User: What surface does this antibody Fv cover on its target, a helix-turn-helix domain-containing protein from Bifidobacterium dentium?

Target: MEFLNKVPNRLITARELSAITGIAAGTLGNWRSTGRGPAFMKIGGGVFYDPSDVREFFLSVPKIRATWEGR

Starting Fv: VH: QVQLKQSGPGLVQPGGSLSITCTVSGFSLTSYGVHWVRQSPGKGLEWLGVIWLDGSTNYNTPFTSRLSINKDNSKSQVFFKMNSLQSNDTAIYYCARPYLKYSYNLAYWGQGTLVTVSA VL: DIQMTQSPVILSVSPGERVSFSCRASQSIELRLHWYQQRTNGSPRLLIKYATTLLSGIPSRFSGSGSGTDFTLSINSVESEDIADYYCQQTYDLTSTFGAGTKLELK

Folding the sequences together gives this model.
Amino acid sequence: MEFLNKVPNRLITARELSAITGIAAGTLGNWRSTGRGPAFMKIGGGVFYDPSDVREFFLSVPKIRATWEGR
Amino acid sequence: QVQLKQSGPGLVQPGGSLSITCTVSGFSLTSYGVHWVRQSPGKGLEWLGVIWLDGSTNYNTPFTSRLSINKDNSKSQVFFKMNSLQSNDTAIYYCARPYLKYSYNLAYWGQGTLVTVSA
Amino acid sequence: DIQMTQSPVILSVSPGERVSFSCRASQSIELRLHWYQQRTNGSPRLLIKYATTLLSGIPSRFSGSGSGTDFTLSINSVESEDIADYYCQQTYDLTSTFGAGTKLELK
């Protein structure tokens, strides 16, 4: 996953994660509400991600070649 | 703390059915998927399938016609059923919890259930 | 399916020796490679996730390296408790597969 090389070695805001991954901020928010996405922290009213949690989450998602293969 | 406990060993006649109950503790079936893997002398470790948090399943292709995985979240039980067993289905069958909710690397394993398909 | 090839079939070593286990994938699986230990009469135990990351409680004498198609598990000084079978697993696609294993035994 080439975009994982662009994850900085510091806390990442939800906006930054959206920009790095191309995943809409609303989708990331829905994942936080449903417990699906990367682990996150609430600091001073903001949402932040640890780079290692982001990398592990995206590495845990298998590659799917057609929509009928997935869950 | 996290434990997966499996129902005891089975002797199955050719053409028969296998049922294994995996009872989990230390985590909720609404929080993690549960995978099934078997281990045989002929084929080693084989991933068979998974039941996810929402009850959806994914089965390894050779088993789709004869494998059924179900669960009861309130009883913390996962039910594995396989039909039409033959001698090459003799194996130790494991249930396992993944490392993350939706992952496929398996952090916690049951003790295994030896299933022998007699001639 | 992605085939995982482990070599050698058996490693025979003396306590204190360094040992390495090889796992090769039939196509690139990036870092989506995991290592398991299985002692006699035991269930598999996850040692290393994503090629290089040791799980909590795994002794530091274990290490993993590699990416793409070629992966290595190493024990820098074998202890008697390390006698077991070792398996690699790919989680790149939906049909996860394991290698056939390498047996570690004492001379």

Reply: It covers the target helix bearing Glu56 and Leu59, the following loop from Val61 to Arg71, and a loop around Gly35 and Arg36. All structures and binding effects here are computed predictions, not measurements. Numbering is sequential along each chain, and binder residues are marked VH or VL. Each variant is compared with the parent sequence, the best design so far.

User: Is combining VH Tyr99→Arg, VH Leu100→Gly and VL Tyr92→Phe harmful or helpful?

Reply: Very harmful, by prediction. In the parent sequence, VH Tyr99 and Leu100 rest against target Glu56, while VL Tyr92 lies against target Lys63 and pairs with its backbone. The variant cannot be placed reliably on the target, and no single substitution can be blamed.

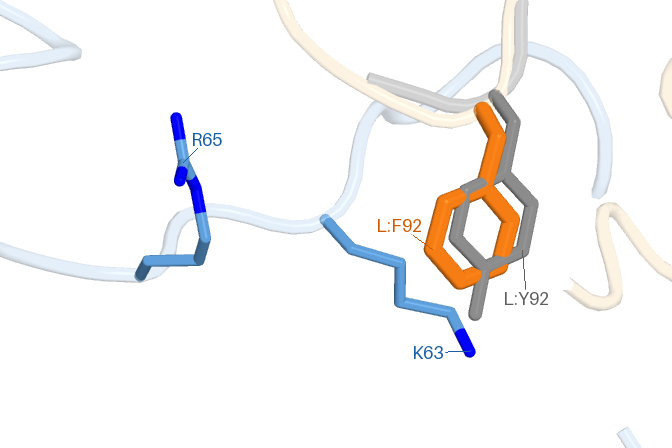
VL Tyr92→Phe is shown near target Lys63 and Arg65, with the old side chain gray, the new one orange and target residues blue. Each close-up shows one of several predicted models, with close polar atoms joined by dashes; a bond that most other predictions lack is treated as absent in the text.

User: Does VH Leu100→Tyr strengthen binding?

Reply: No, predicted binding gets weaker. The leucine sits against target Glu56. A larger ring may be hard to fit in these surroundings, but the modelled complex is too uncertain to show that.

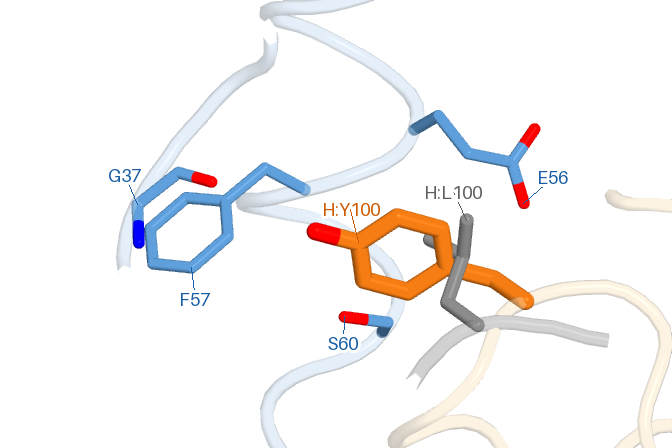
VH Leu100→Tyr is shown with target Gly37, Glu56, Phe57 and Ser60.

User: After VH Lys101→Arg, VL Arg32→Pro and VL Lys49→Leu, does the binder attach better?

Reply: No, it is expected to attach far less well, and no dependable arrangement emerges. Originally, VH Lys101 hydrogen-bonds to the target backbone at Gly35, VL Arg32 does so at Phe58 and Val61, and VL Lys49 forms a salt bridge with target Glu56. Proline and leucine cannot supply those VL interactions, which may contribute.

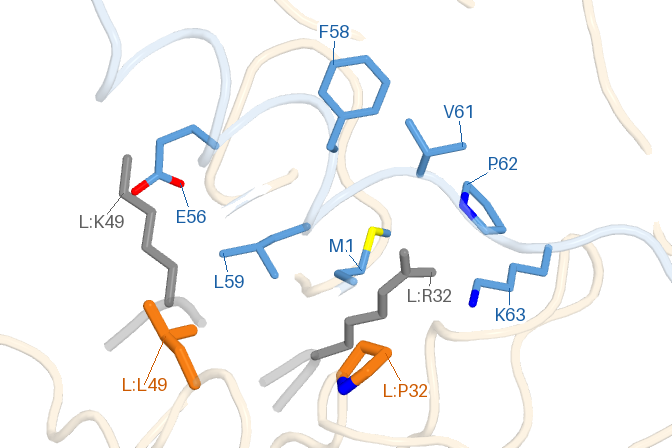
VL Arg32→Pro and Lys49→Leu are shown with target Glu56, Phe58, Leu59 and Val61.

User: Is VL Arg32→Lys harmful or helpful?

Reply: Apparently very harmful to predicted binding. The arginine bonds to the target backbone and leans on target Leu59, despite the like charge of target Lys63 nearby. Lysine keeps the charge with less reach, but without a trustworthy structure the cause stays open.

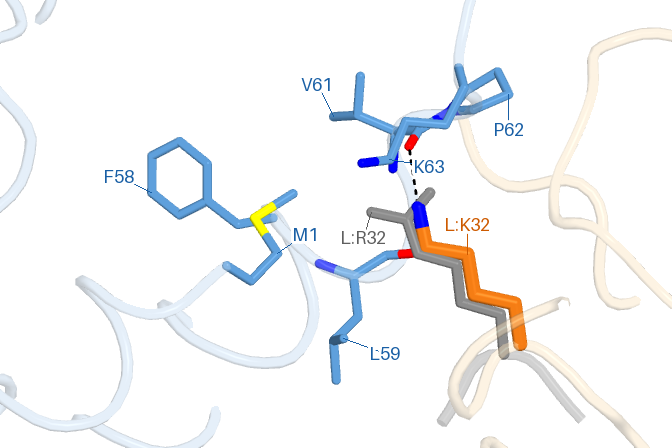
VL Arg32→Lys is shown with target Phe58, Leu59, Val61 and Lys63.

User: Do VH Tyr59→Lys, VL Arg32→Lys and VL Asp93→Met together strengthen binding?

Reply: Yes, predicted binding strengthens, and this becomes the parent sequence. VH Tyr59 has no stable contact, whereas VH Lys59 pairs backbones with target Gly70 and rests against target Arg71. VH Asn58 and Thr64 also engage this tail.

VL Asp93 only grazes the target, but methionine settles against target Lys63 and Arg65, plausibly along their hydrocarbon stems. VL Lys32 still meets target Leu59 and Val61, though the bond to target Phe58 goes, as does the salt bridge between VL Glu30 and target Lys63. Since VL Arg32→Lys fares badly alone, its effect seems to depend on its companions.

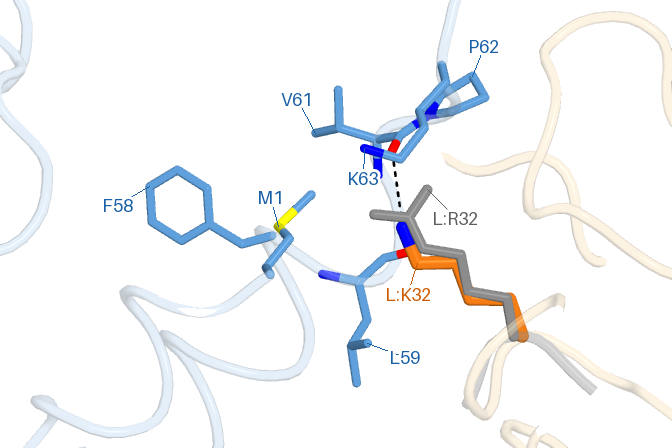
VL Arg32→Lys is shown beside target Phe58, Leu59, Val61 and Lys63.

User: With VH Asn58→Glu, does the binder attach better than before?

Reply: No, it is predicted to attach less well. Either residue touches target Gly70, but VL Thr95 loses a hydrogen bond to target Glu69. Added negative charge near that glutamate may unsettle the tail.

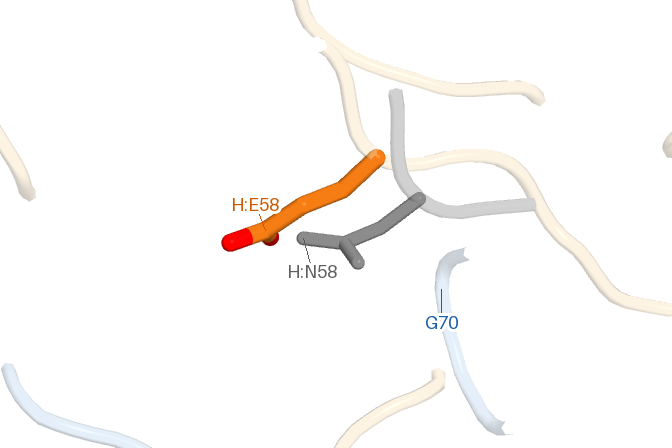
VH Asn58→Glu is shown with target Gly70.

User: Is VL Lys32→Met harmful or helpful?

Reply: Strongly harmful, the prediction suggests, with no clear binding geometry. The lysine contacts target Leu59 and hydrogen-bonds to the backbone of target Val61. Methionine has similar length but no side-chain donor, so nonpolar contact alone is probably insufficient.

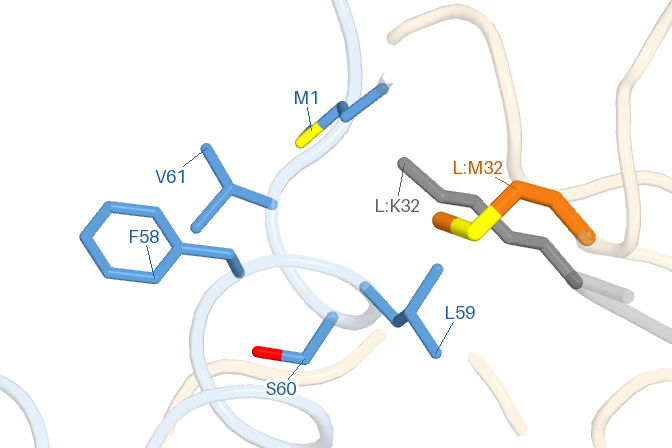
VL Lys32→Met is shown with target Phe58, Leu59, Ser60 and Val61.

User: Does reverting VL Met93→Asp strengthen binding?

Reply: No, computed binding gets far weaker, and the binder's placement becomes uncertain. This isolates the methionine as important to the parent sequence. Aspartate might seem a natural partner for target Lys63 and Arg65, yet a longer nonpolar chain lying against them appears to suit better.

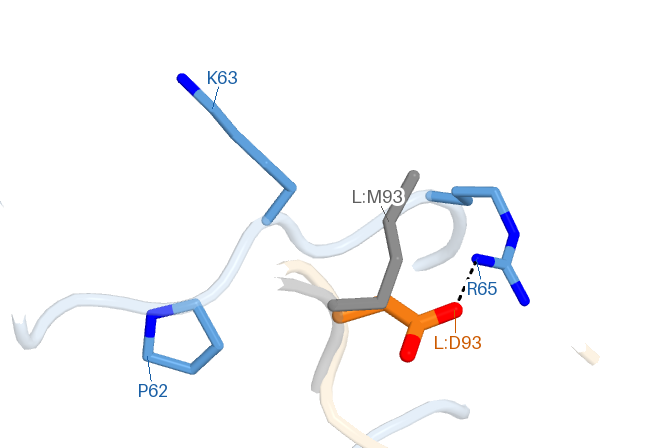
VL Met93→Asp is shown with target Pro62, Lys63 and Arg65.

User: After VL Tyr92→Phe alone, does the binder attach better?

Reply: No, modelled attachment is much poorer, with no reliable fit. Phenylalanine could in principle keep both the packing and the backbone hydrogen bond with target Lys63, so these contacts do not explain why the hydroxyl matters.

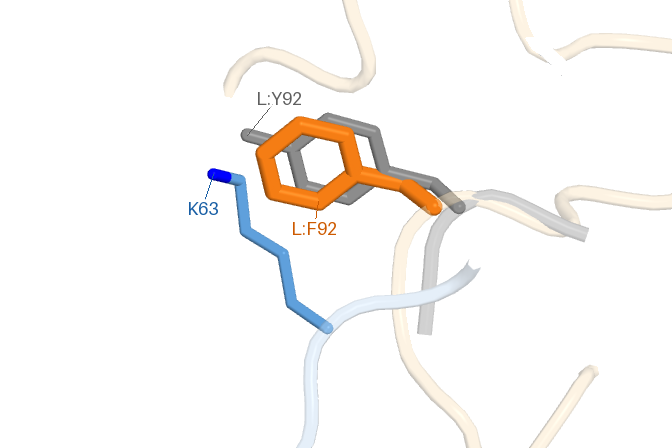
VL Tyr92→Phe is shown with target Lys63.

User: Are VH Lys101→Tyr, VH Tyr102→Phe and VL Leu94→Gln together harmful or helpful?

Reply: Very harmful, according to the prediction. In the parent sequence, VH Lys101 brushes target Gly35, VH Tyr102 rests on target Arg36, and VL Leu94 nestles against target Pro62 and Ile64 while pairing backbones with target Lys63. Polar glutamine may suit that nonpolar patch poorly, but the new contacts are unresolved and the effects cannot be separated.

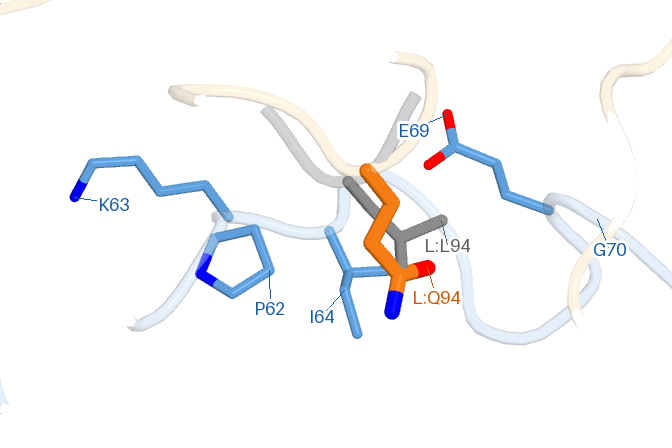
VL Leu94→Gln is shown with target Pro62, Lys63, Ile64 and Glu69.

User: Does VH Tyr102→Asn strengthen binding?

Reply: Yes, it strengthens predicted binding and joins the parent sequence. The ring's packing against target Arg36 gives way to glancing contacts with target Arg36, Gly37, Phe57 and Ser60. These hardly explain the gain, though a smaller polar residue may fit more easily between loop and helix.

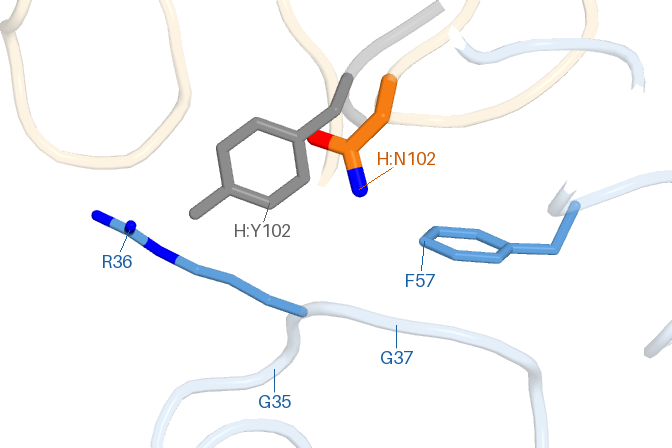
VH Tyr102→Asn is shown with target Gly35, Arg36, Gly37 and Phe57.

User: With VL Tyr50→Trp, does the binder attach better?

Reply: No, it is expected to attach about as before, so tyrosine stays. Tryptophan keeps the contacts with target Glu56 and Leu59, adds a hydrogen bond to that glutamate and reaches target Ser60. Extra contacts need not bring a net benefit.

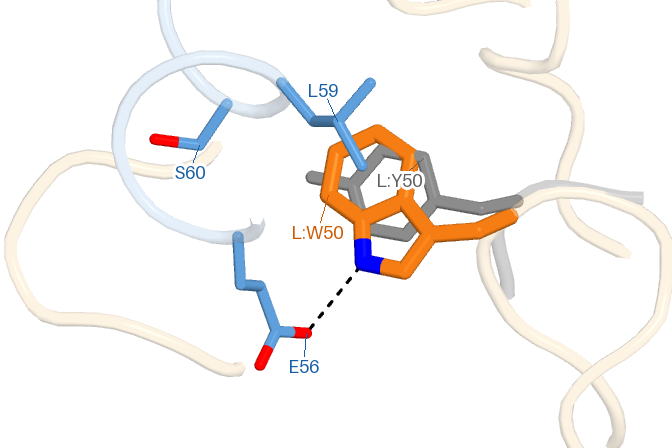
VL Tyr50→Trp is shown with target Glu56, Leu59 and Ser60.

User: Is combining VH Lys101→Thr, VL Lys32→Arg and VL Leu94→Asp harmful or helpful?

Reply: Apparently very harmful to modelled binding. VH Thr101 skims target Gly35 as lysine does. VL Arg32 keeps the bond to target Val61 but leaves target Leu59. VL Asp94 retains leucine's contacts, although it puts a charge against nonpolar target Pro62 and Ile64. Elsewhere, VL Lys49 gains packing with target Glu56, while VH Asn58 and Lys59 lose their hold on target Gly70 and Arg71. The misplaced charge and loosened tail could both contribute.

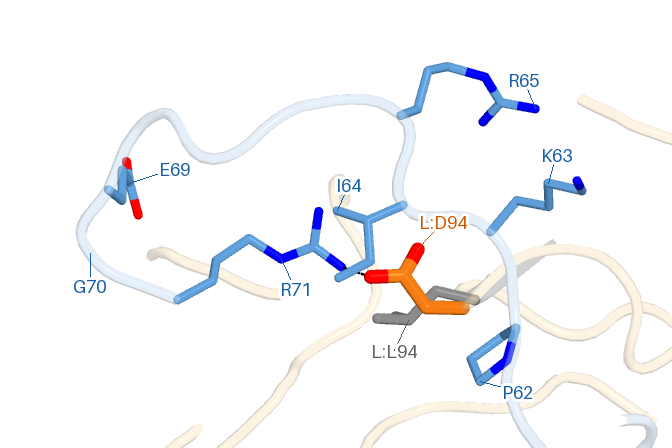
VL Leu94→Asp is shown with target Pro62, Lys63, Ile64, Gly70 and Arg71.

User: Does VH Leu100→Tyr strengthen binding in the current parent sequence?

Reply: Yes, predicted binding strengthens greatly, and the substitution is kept. Where leucine meets only target Glu56, tyrosine lies against target Asp53, Glu56 and Phe57, hydrogen-bonding to target Asp53 and the backbone of target Ala39. VH Lys101 and Asn102 gain bonds to the target backbone at Gly37 and Phe57, respectively, although VL Tyr50 leaves target Glu56.

The same substitution is unfavorable in the starting design. Perhaps the smaller VH Asn102 makes room, but the other retained substitutions could matter too.

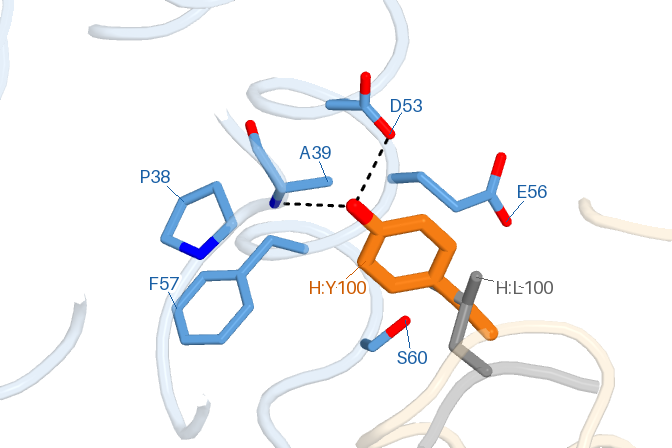
VH Leu100→Tyr is shown with target Ala39, Asp53, Glu56 and Phe57.

User: After VH Tyr100→Gln, does the binder attach better?

Reply: No, it is predicted to attach far less well. Glutamine touches and hydrogen-bonds to target Glu56 but gives up target Ala39, Asp53 and Phe57. VH Tyr99 also loses target Glu56, and VH Lys101 loses target Gly37. The ring's reach and rigidity probably help seat the whole binder loop.

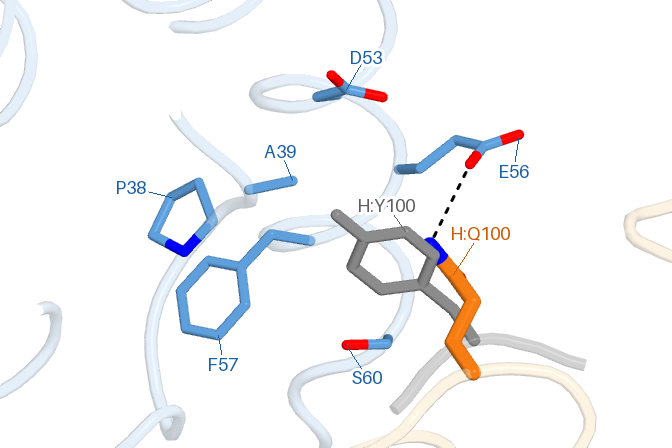
VH Tyr100→Gln is shown with target Ala39, Asp53, Glu56 and Phe57.

User: Which design is best overall?

Reply: The one carrying VH Tyr59→Lys, Leu100→Tyr and Tyr102→Asn with VL Arg32→Lys and Asp93→Met. It is predicted to bind far better than the starting design.

Final Fv: VH: QVQLKQSGPGLVQPGGSLSITCTVSGFSLTSYGVHWVRQSPGKGLEWLGVIWLDGSTNKNTPFTSRLSINKDNSKSQVFFKMNSLQSNDTAIYYCARPYYKNSYNLAYWGQGTLVTVSA VL: DIQMTQSPVILSVSPGERVSFSCRASQSIELKLHWYQQRTNGSPRLLIKYATTLLSGIPSRFSGSGSGTDFTLSINSVESEDIADYYCQQTYMLTSTFGAGTKLELK

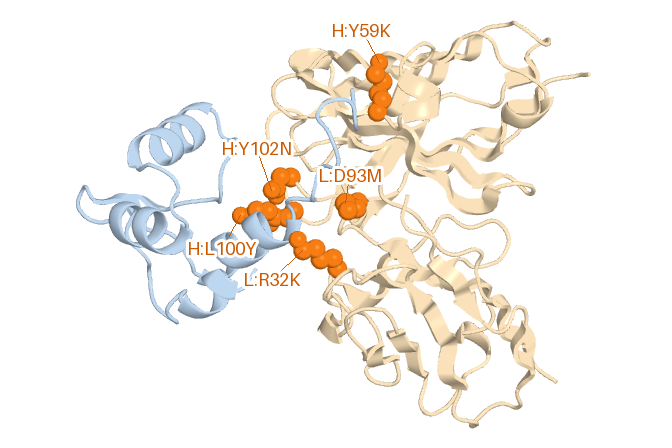
The whole final complex is shown with the target pale blue, the binder pale orange and side chains that differ from the start as orange spheres.

User: What does this target want from a binder?

Reply: Along the target helix, the predictions favor a hydrogen-bonding aromatic, VH Tyr100, in a design that also has the small, polar VH Asn102. VL Lys49 offers a positive partner for target Glu56, and VL position 50 accepts tyrosine or tryptophan. At the helix's end, VL Lys32 donates hydrogen bonds to the target backbone, but is favored only alongside VL Met93 and VH Lys59.

Along the following target loop, they favor backbone pairing and packing from VL Tyr92 and Leu94, with nonpolar VL Met93 between them, while VH Asn58, Lys59 and Thr64 hold the target's tail.

They disfavor acidic residues at VH 58 and VL 93, methionine at VL 32, phenylalanine at VL 92 and glutamine at VH 100. Polar replacements for VL Leu94 also look risky, though they appear only in combinations. Above all, the predictions favor side chains that suit their neighbors, since the same substitution can hurt one parent sequence and help another.